Minibinder design against an asialoglycoprotein receptor 1-like protein

The target is an asialoglycoprotein receptor 1-like protein from Branchiostoma, possibly a single domain of it.

Target sequence: KTFMQAAATCLSVGGGTLAMPRDANINTFLFSILKAVDRYKNYWFGLHDLVDEGKWEWVDGTDLGTGYSAWREGQPDQWGDQDCAMYRDDRWVDGACHWKHPFICQVIP

Starting binder sequence: SEAEVYRLLDELQREINRIPDPDLRQIVQNARDNLEQAFDRALADGEDPAAVSARIAGLLRQRIALVRMFIAGEKKGLKLHNN

Predicted starting complex, target first:
């Protein structure tokens, strides 16, 4: 699914969102799950700069800010309209939001 | 506060009405309606109004942010349906 389709899918299932790995423990946990499923795929998660180019925010509206991030070295790059974040291995890269990738949802308890 | 919940429900509804894609609009409309029902049910069950209101308002703010992201994506040509 594209980033938009993935976000809508998570919402339609129990009112969830794309996962938001806000710290290293959560990021490592999510990667361990994705690696077990298919380590050779990239996965959408809930970080984007669609609303304000260059200003990354989580899908819940909070800014990425100066806190935890796991960007791969040299990422995010400025190539084109790559406004959506995805896992590549245990790190983050930006990608074109219209690309189709698997994804992970988090549900609200 | 309960007033804040109703204000956010109205704000979310205005954002939903701005969604061009009818399938996406319906998905978000269902999510809004479910939150309103959860709010009403929690109060009817006697849960603490202040705690219920804070919880539901937080979820409504998250939904508003999500809809604004959807609208921004559609302005950039991103569609739920690839024709």

All structures and effects on binding described here are computational predictions, and none has been measured.

Trial 1 changes L to M at position 59, in the binder's third helix, where leucine rests against target I108. For binding to the target, the substitution is predicted to be neutral. Methionine keeps I108 and also reaches P109, so one flexible hydrophobic side chain seems to serve as well as another. The starting design remains the parent sequence, the best design so far and the basis for the next trial.

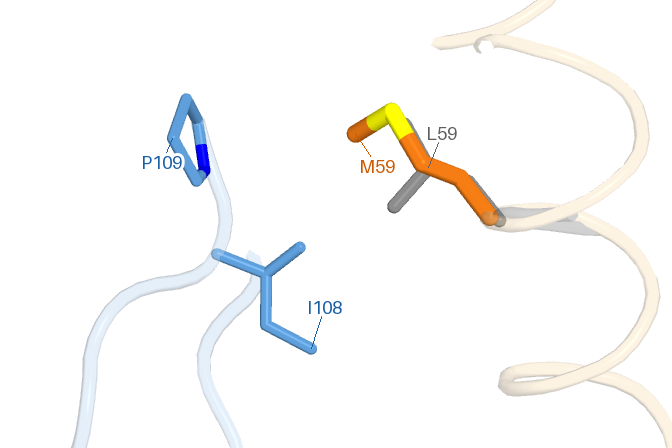
L to M at position 59 beside target I108 and P109, with the old side chain in gray, the new one in orange and target residues in blue. Here and below, any dashes link polar atoms that lie close in one sampled model; the discussion ignores those that don't recur across predictions.

Trial 2 changes A to L at position 72, where the third helix meets target loop residues L50 and V51. Predicted binding after this substitution deteriorates sharply. The variant cannot be placed on the target reliably, so its contacts are unknown. The helix probably lies close enough to this loop to admit a methyl group but not a leucine. A72 stays.

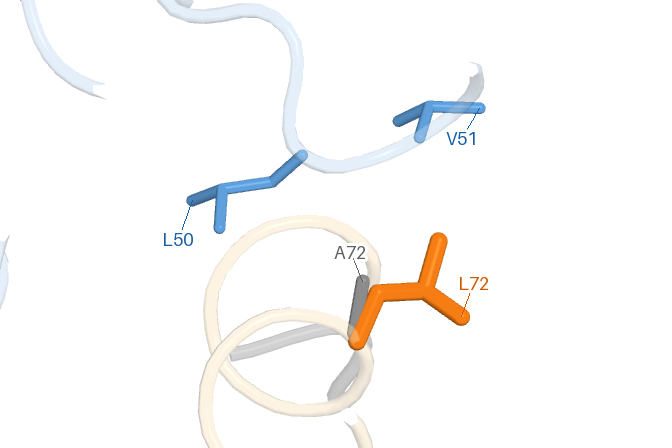
A to L at position 72, with target L50 and V51.

Trial 3 changes L to I at position 66, a third-helix residue that leans on target L11. The predicted affinity is essentially unaltered. Isoleucine contacts target V59 instead, while binder M69 also gains V59 and binder R63 settles against target G15. One hydrophobic contact appears to compensate for another, and the parent sequence keeps L66.

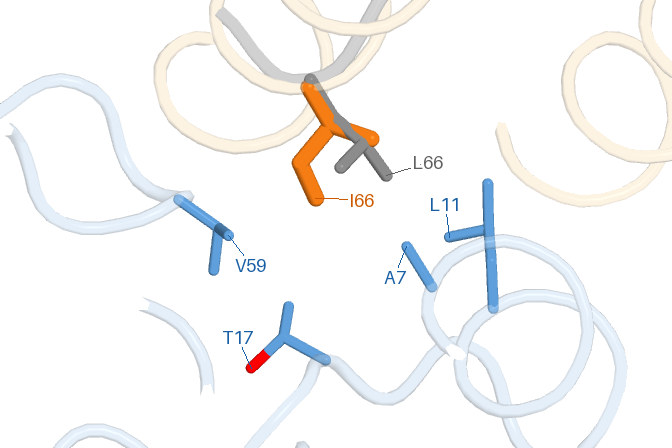
L to I at position 66, with target A7, L11, T17 and V59.

Trial 4 changes L to I at position 78, in the binder's C-terminal loop, where leucine sits against target M4, C97 and H98. The substitution is predicted to be detrimental to binding, and no dependable bound arrangement emerges. Isoleucine has the same size as leucine but branches closer to the backbone, which suggests that shape matters at this site. L78 is retained.

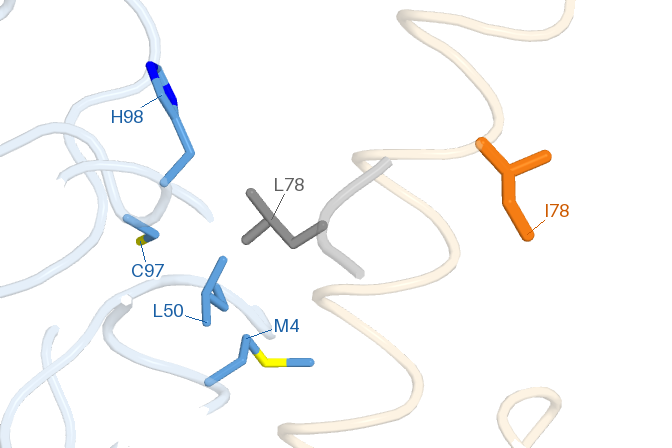
L to I at position 78, overlaid on the earlier design's pose, with target M4, L50, C97 and H98.

Trial 5 combines L to F at position 66 with L to V at position 78. The first leucine touches target L11, and the second touches target M4, C97 and H98. Modelled binding deteriorates, and the binder's placement is again uncertain. Valine shares the early branch of the isoleucine in trial 4 and could explain the loss, but the phenylalanine may contribute too. Neither is carried forward.

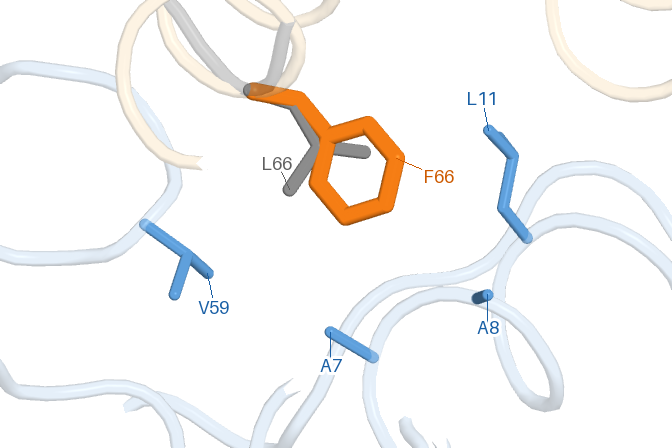
L to F at position 66, with target A7, A8, L11 and V59.

Trial 6 changes L to W at position 59, the binder's contact with target I108. The computed affinity is about the same. Like methionine, tryptophan touches I108 and P109, and binder M69 gains target L50. The position seems to have room for a large ring without rewarding it, so L59 stays.

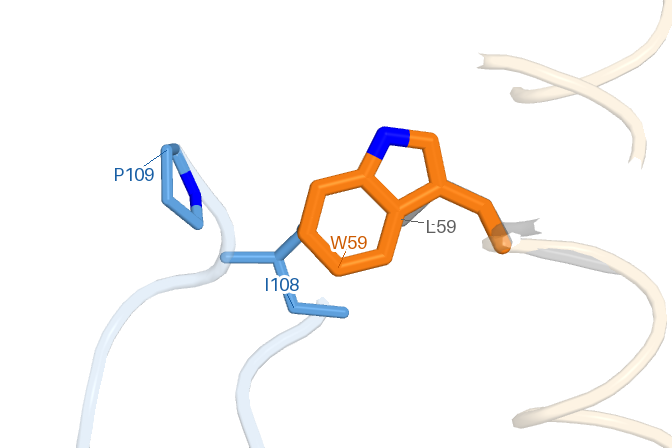
L to W at position 59, with target I108 and P109.

Trial 7 changes L to Y at position 80, in the C-terminal loop. Leucine lies against target Q5 and makes a backbone hydrogen bond to it. For binding to the target, the substitution is predicted to be beneficial. Tyrosine keeps both interactions and extends to target A8. Elsewhere, binder M69 gains target L50 and binder I27 loses target S12. The flat ring likely covers more of the target helix, and its hydroxyl would suit a partly exposed site. This variant becomes the parent sequence.

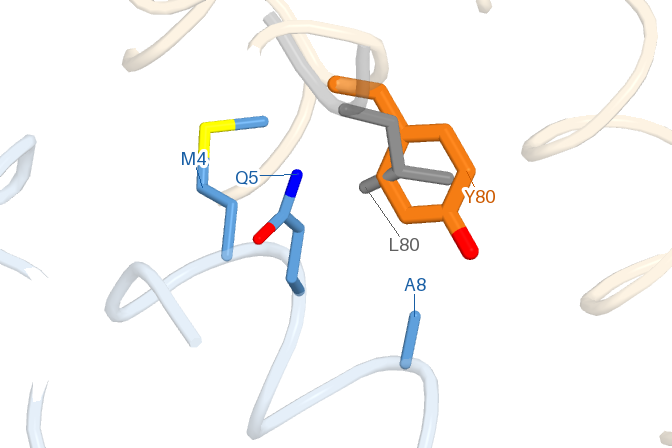
L to Y at position 80, with target M4, Q5 and A8.

Trial 8 changes V to S at position 67, a third-helix residue with no consistent target contact. Predicted binding remains comparable. Serine also stays clear of the target, which may be why the smaller, polar side chain makes little difference. The parent sequence keeps V67.

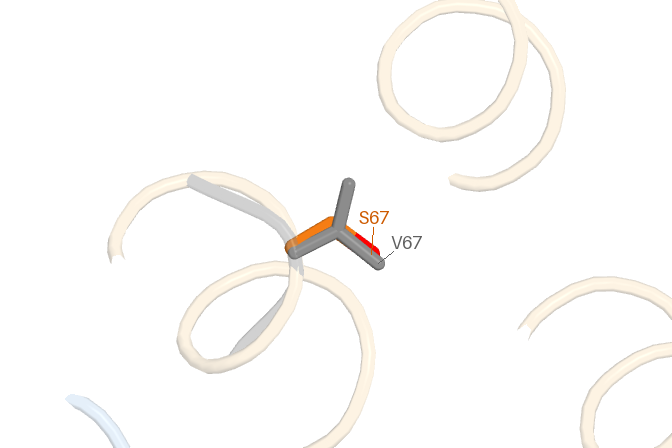
V to S at position 67, with no target residue near enough to show.

Trial 9 pairs R to E at position 61 with R to L at position 63, both in the third helix. R61 only grazes target D60, whereas R63 lies along target L11 and hydrogen bonds to the backbone of target G15. The predicted affinity is compromised. Leucine preserves the L11 contact but its side chain cannot form the hydrogen bond, and E61 makes no lasting contact. The lost bond is a plausible cause, as is a negative charge near D60, and the trial cannot separate them. Both arginines stay.

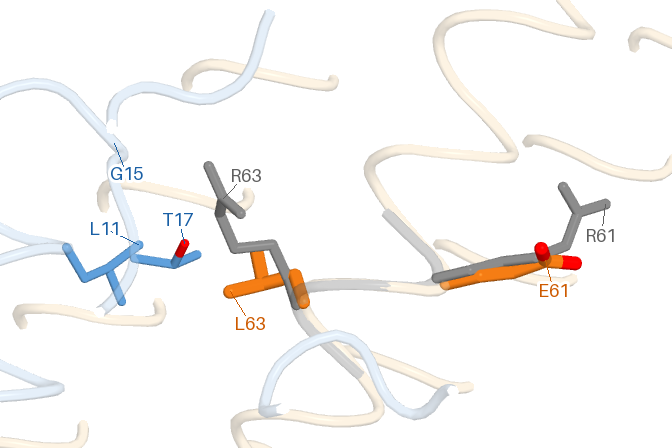
R to L at position 63 and R to E at position 61, with target L11, G15 and T17.

Trial 10 changes Y to P at position 6, in the first helix and off the interface. The substitution is predicted to be beneficial for binding. Proline makes no regular target contact either, so the contacts do not explain the gain. Since proline usually disrupts helices, the result is a poor basis for a general rule. P6 joins Y80 in the parent sequence.

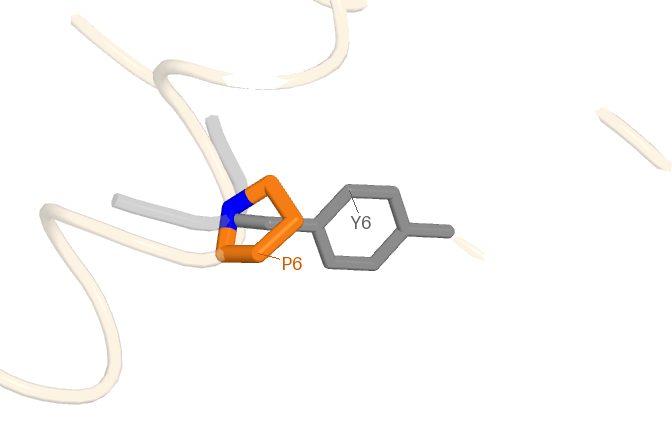
Y to P at position 6, with no target residue in range.

Trial 11 combines E to R at position 2, in the first helix, with P to A at position 20, in the following loop. Neither original residue engages the target. Computed binding after these substitutions improves. The new residues also remain off the interface. A change in overall charge or loop flexibility could be involved, but the contacts offer no explanation and neither substitution can be credited alone. Both enter the parent sequence.

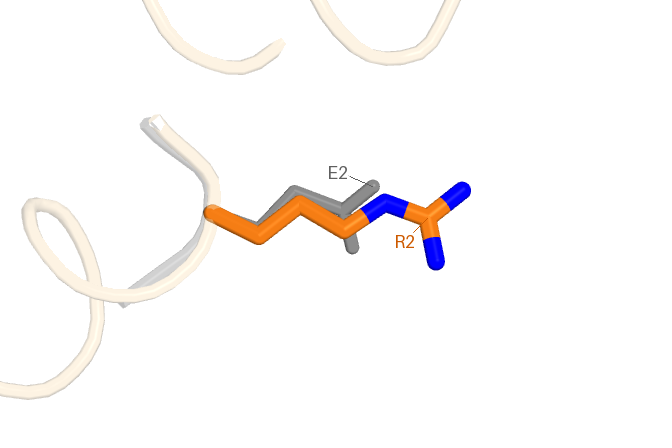
E to R at position 2, with no target residue close enough to appear.

Trial 12 changes Q to R at position 37, a second-helix residue without a persistent target contact. The expected affinity is unaltered. Arginine finds no partner on the target, so added positive charge is evidently not enough at this position. Q37 is kept.

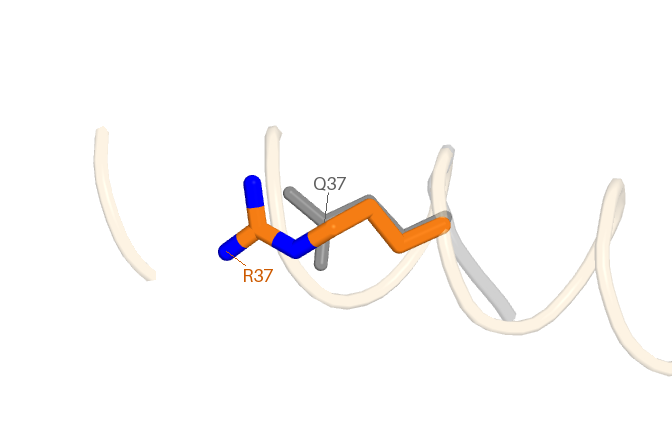
Q to R at position 37, with no target residue nearby to draw.

Trial 13 combines V to S at position 67 with G to S at position 73, both in the third helix. V67 is off the interface, and G73 just brushes target M4 and L50. For binding to the target, the pair is predicted to be neutral. S67 remains uninvolved, while S73 rests on M4. Binder I27, A65 and Y80 gain target L11, D60 and M4, respectively, but binder A72 loses L50 and binder L78 loses M4 and L50. These shifts seem to cancel, and the parent sequence is unchanged.

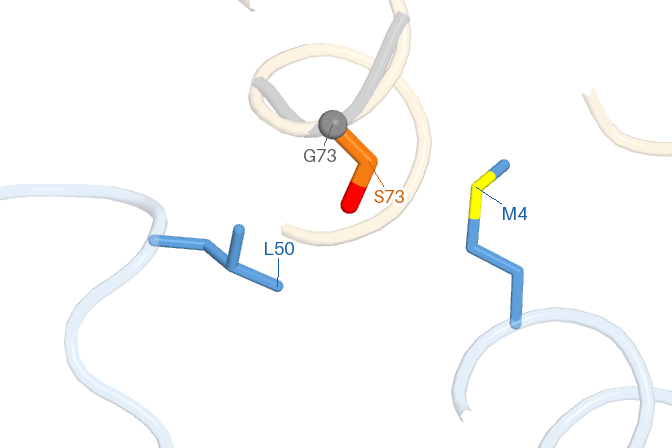
G to S at position 73, with target M4 and L50.

Trial 14 changes L to R at position 24, in the second helix, where leucine lightly touches target M4 and A8. Predicted binding deteriorates severely. Arginine presses against both residues, and binder I27 gains target L11 and S12. However, binder L66 loses L11, and binder L78 loses target M4 and L50. A long, charged side chain beside this nonpolar patch probably displaces more useful contacts than it creates. L24 stays.

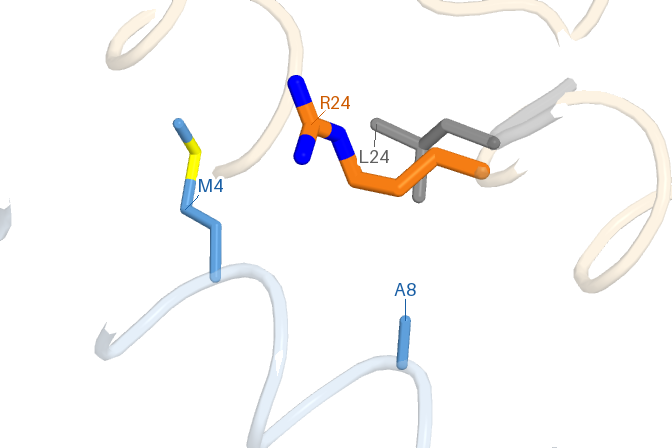
L to R at position 24, with target M4 and A8.

Trial 15 changes K to H at position 76, toward the end of the third helix. Lysine lies along target L50 and forms salt bridges with target E53 and D83. The modelled affinity is compromised. Histidine still touches L50 and hydrogen bonds to its backbone, but the salt bridges disappear, as does the contact between binder I27 and target A8. Being shorter and mostly uncharged, histidine is likely a poor partner for the acidic pair. K76 is retained.

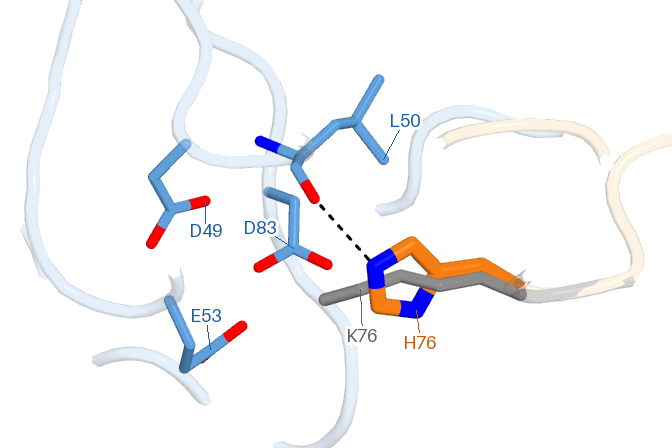
K to H at position 76, with target D49, L50, E53 and D83.

Trial 16 pairs F to Y at position 70 with A to W at position 72, both in the third helix. F70 covers target M4, A7 and A8, and A72 meets target L50 and V51. Together the substitutions are predicted to be strongly detrimental to binding. Y70 hydrogen bonds to the backbone of M4 and A8 but keeps its packing only with M4. W72 touches V51 without L50, and binder K76 gains a hydrogen bond to the L50 backbone. Crowding at position 72 would agree with trial 2, though a hydroxyl in the nonpolar site at position 70 may also be costly. Neither is adopted.

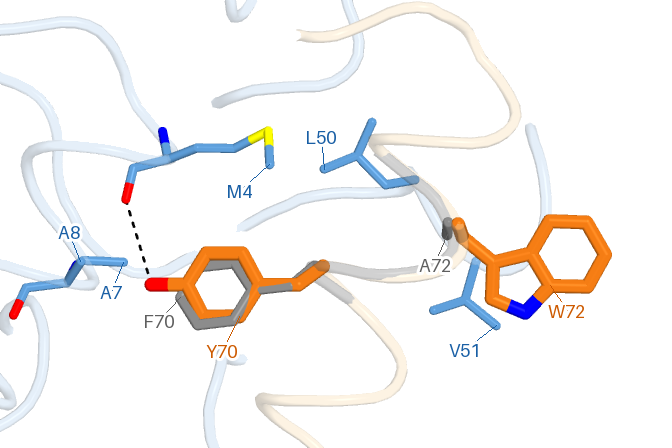
F to Y at position 70 and A to W at position 72, with target M4, A7, A8, L50 and V51.

Trial 17 combines A to E at position 31, in the second helix, with Y to W at position 80. A31 faces target L11, while Y80 touches target Q5 and A8 and makes a backbone hydrogen bond to Q5. Computed binding deteriorates greatly. W80 preserves those interactions and adds target M4, and E31 remains against L11. A carboxylate held against a hydrophobic residue is the likelier problem, but neither substitution is tested alone. The parent sequence keeps A31 and Y80.

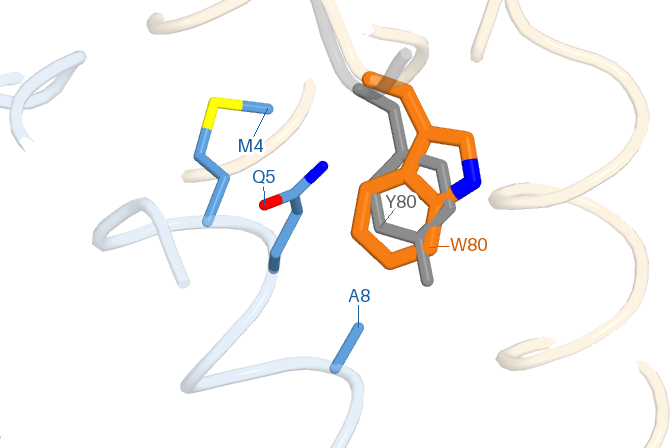
Y to W at position 80, with target M4, Q5 and A8.

Trial 18 changes L to F at position 78, where leucine in the current parent sequence contacts target M4, L50, C97 and H98. The predicted affinity is compromised. Phenylalanine keeps L50, C97 and H98 but loses M4. Taken with the isoleucine and valine variants, this suggests a site that fits leucine's shape better than either a ring or an early branch. L78 stays.

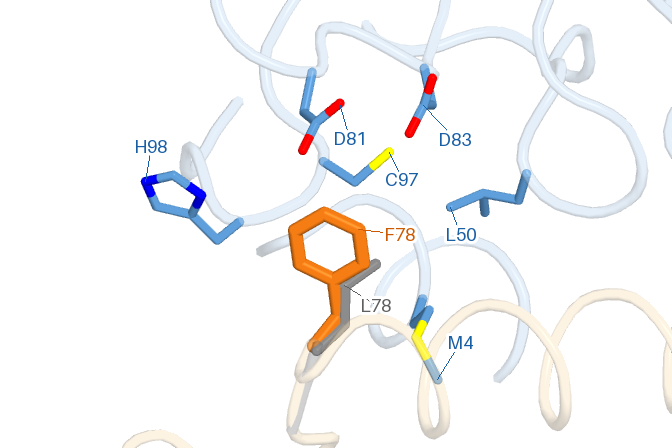
L to F at position 78, with target M4, L50, D81, D83, C97 and H98.

The best design overall comes from trial 11 and carries E to R at position 2, Y to P at position 6, P to A at position 20 and L to Y at position 80. It is predicted to bind far better than the starting design, with a confidently modelled interface.

Final binder sequence: SRAEVPRLLDELQREINRIADPDLRQIVQNARDNLEQAFDRALADGEDPAAVSARIAGLLRQRIALVRMFIAGEKKGLKYHNN

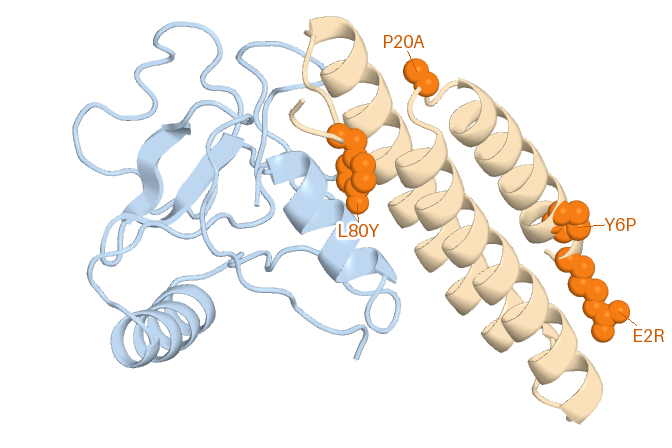
The final complex, with the target in pale blue, the binder in pale orange and side chains that differ from the start as orange spheres.

The predictions favor a largely hydrophobic face against the target helix bearing M4, A7, A8 and L11, supplied by binder I27, A31, L66 and F70, with binder M69 reaching target F3, H48 and L50. They favor a small residue at position 72 against target L50 and V51, leucine at position 78 among target M4, L50, C97 and H98, and tyrosine at position 80 over target Q5 and A8. The favored polar anchors are a long, positive side chain at position 76 for target E53 and D83 and, less certainly, arginine at position 63 for the target G15 backbone. Position 59 accepts hydrophobic residues of varied size, and position 66 accepts leucine or isoleucine.

The predictions argue against bulk at position 72, reshaping L78, removing the charge at position 76 and placing arginine at position 24. Paired substitutions also suggest avoiding a charge at position 31 and a hydroxyl at position 70. Extra contacts alone do not ensure better predicted binding, and the gains from substitutions off the interface remain unexplained.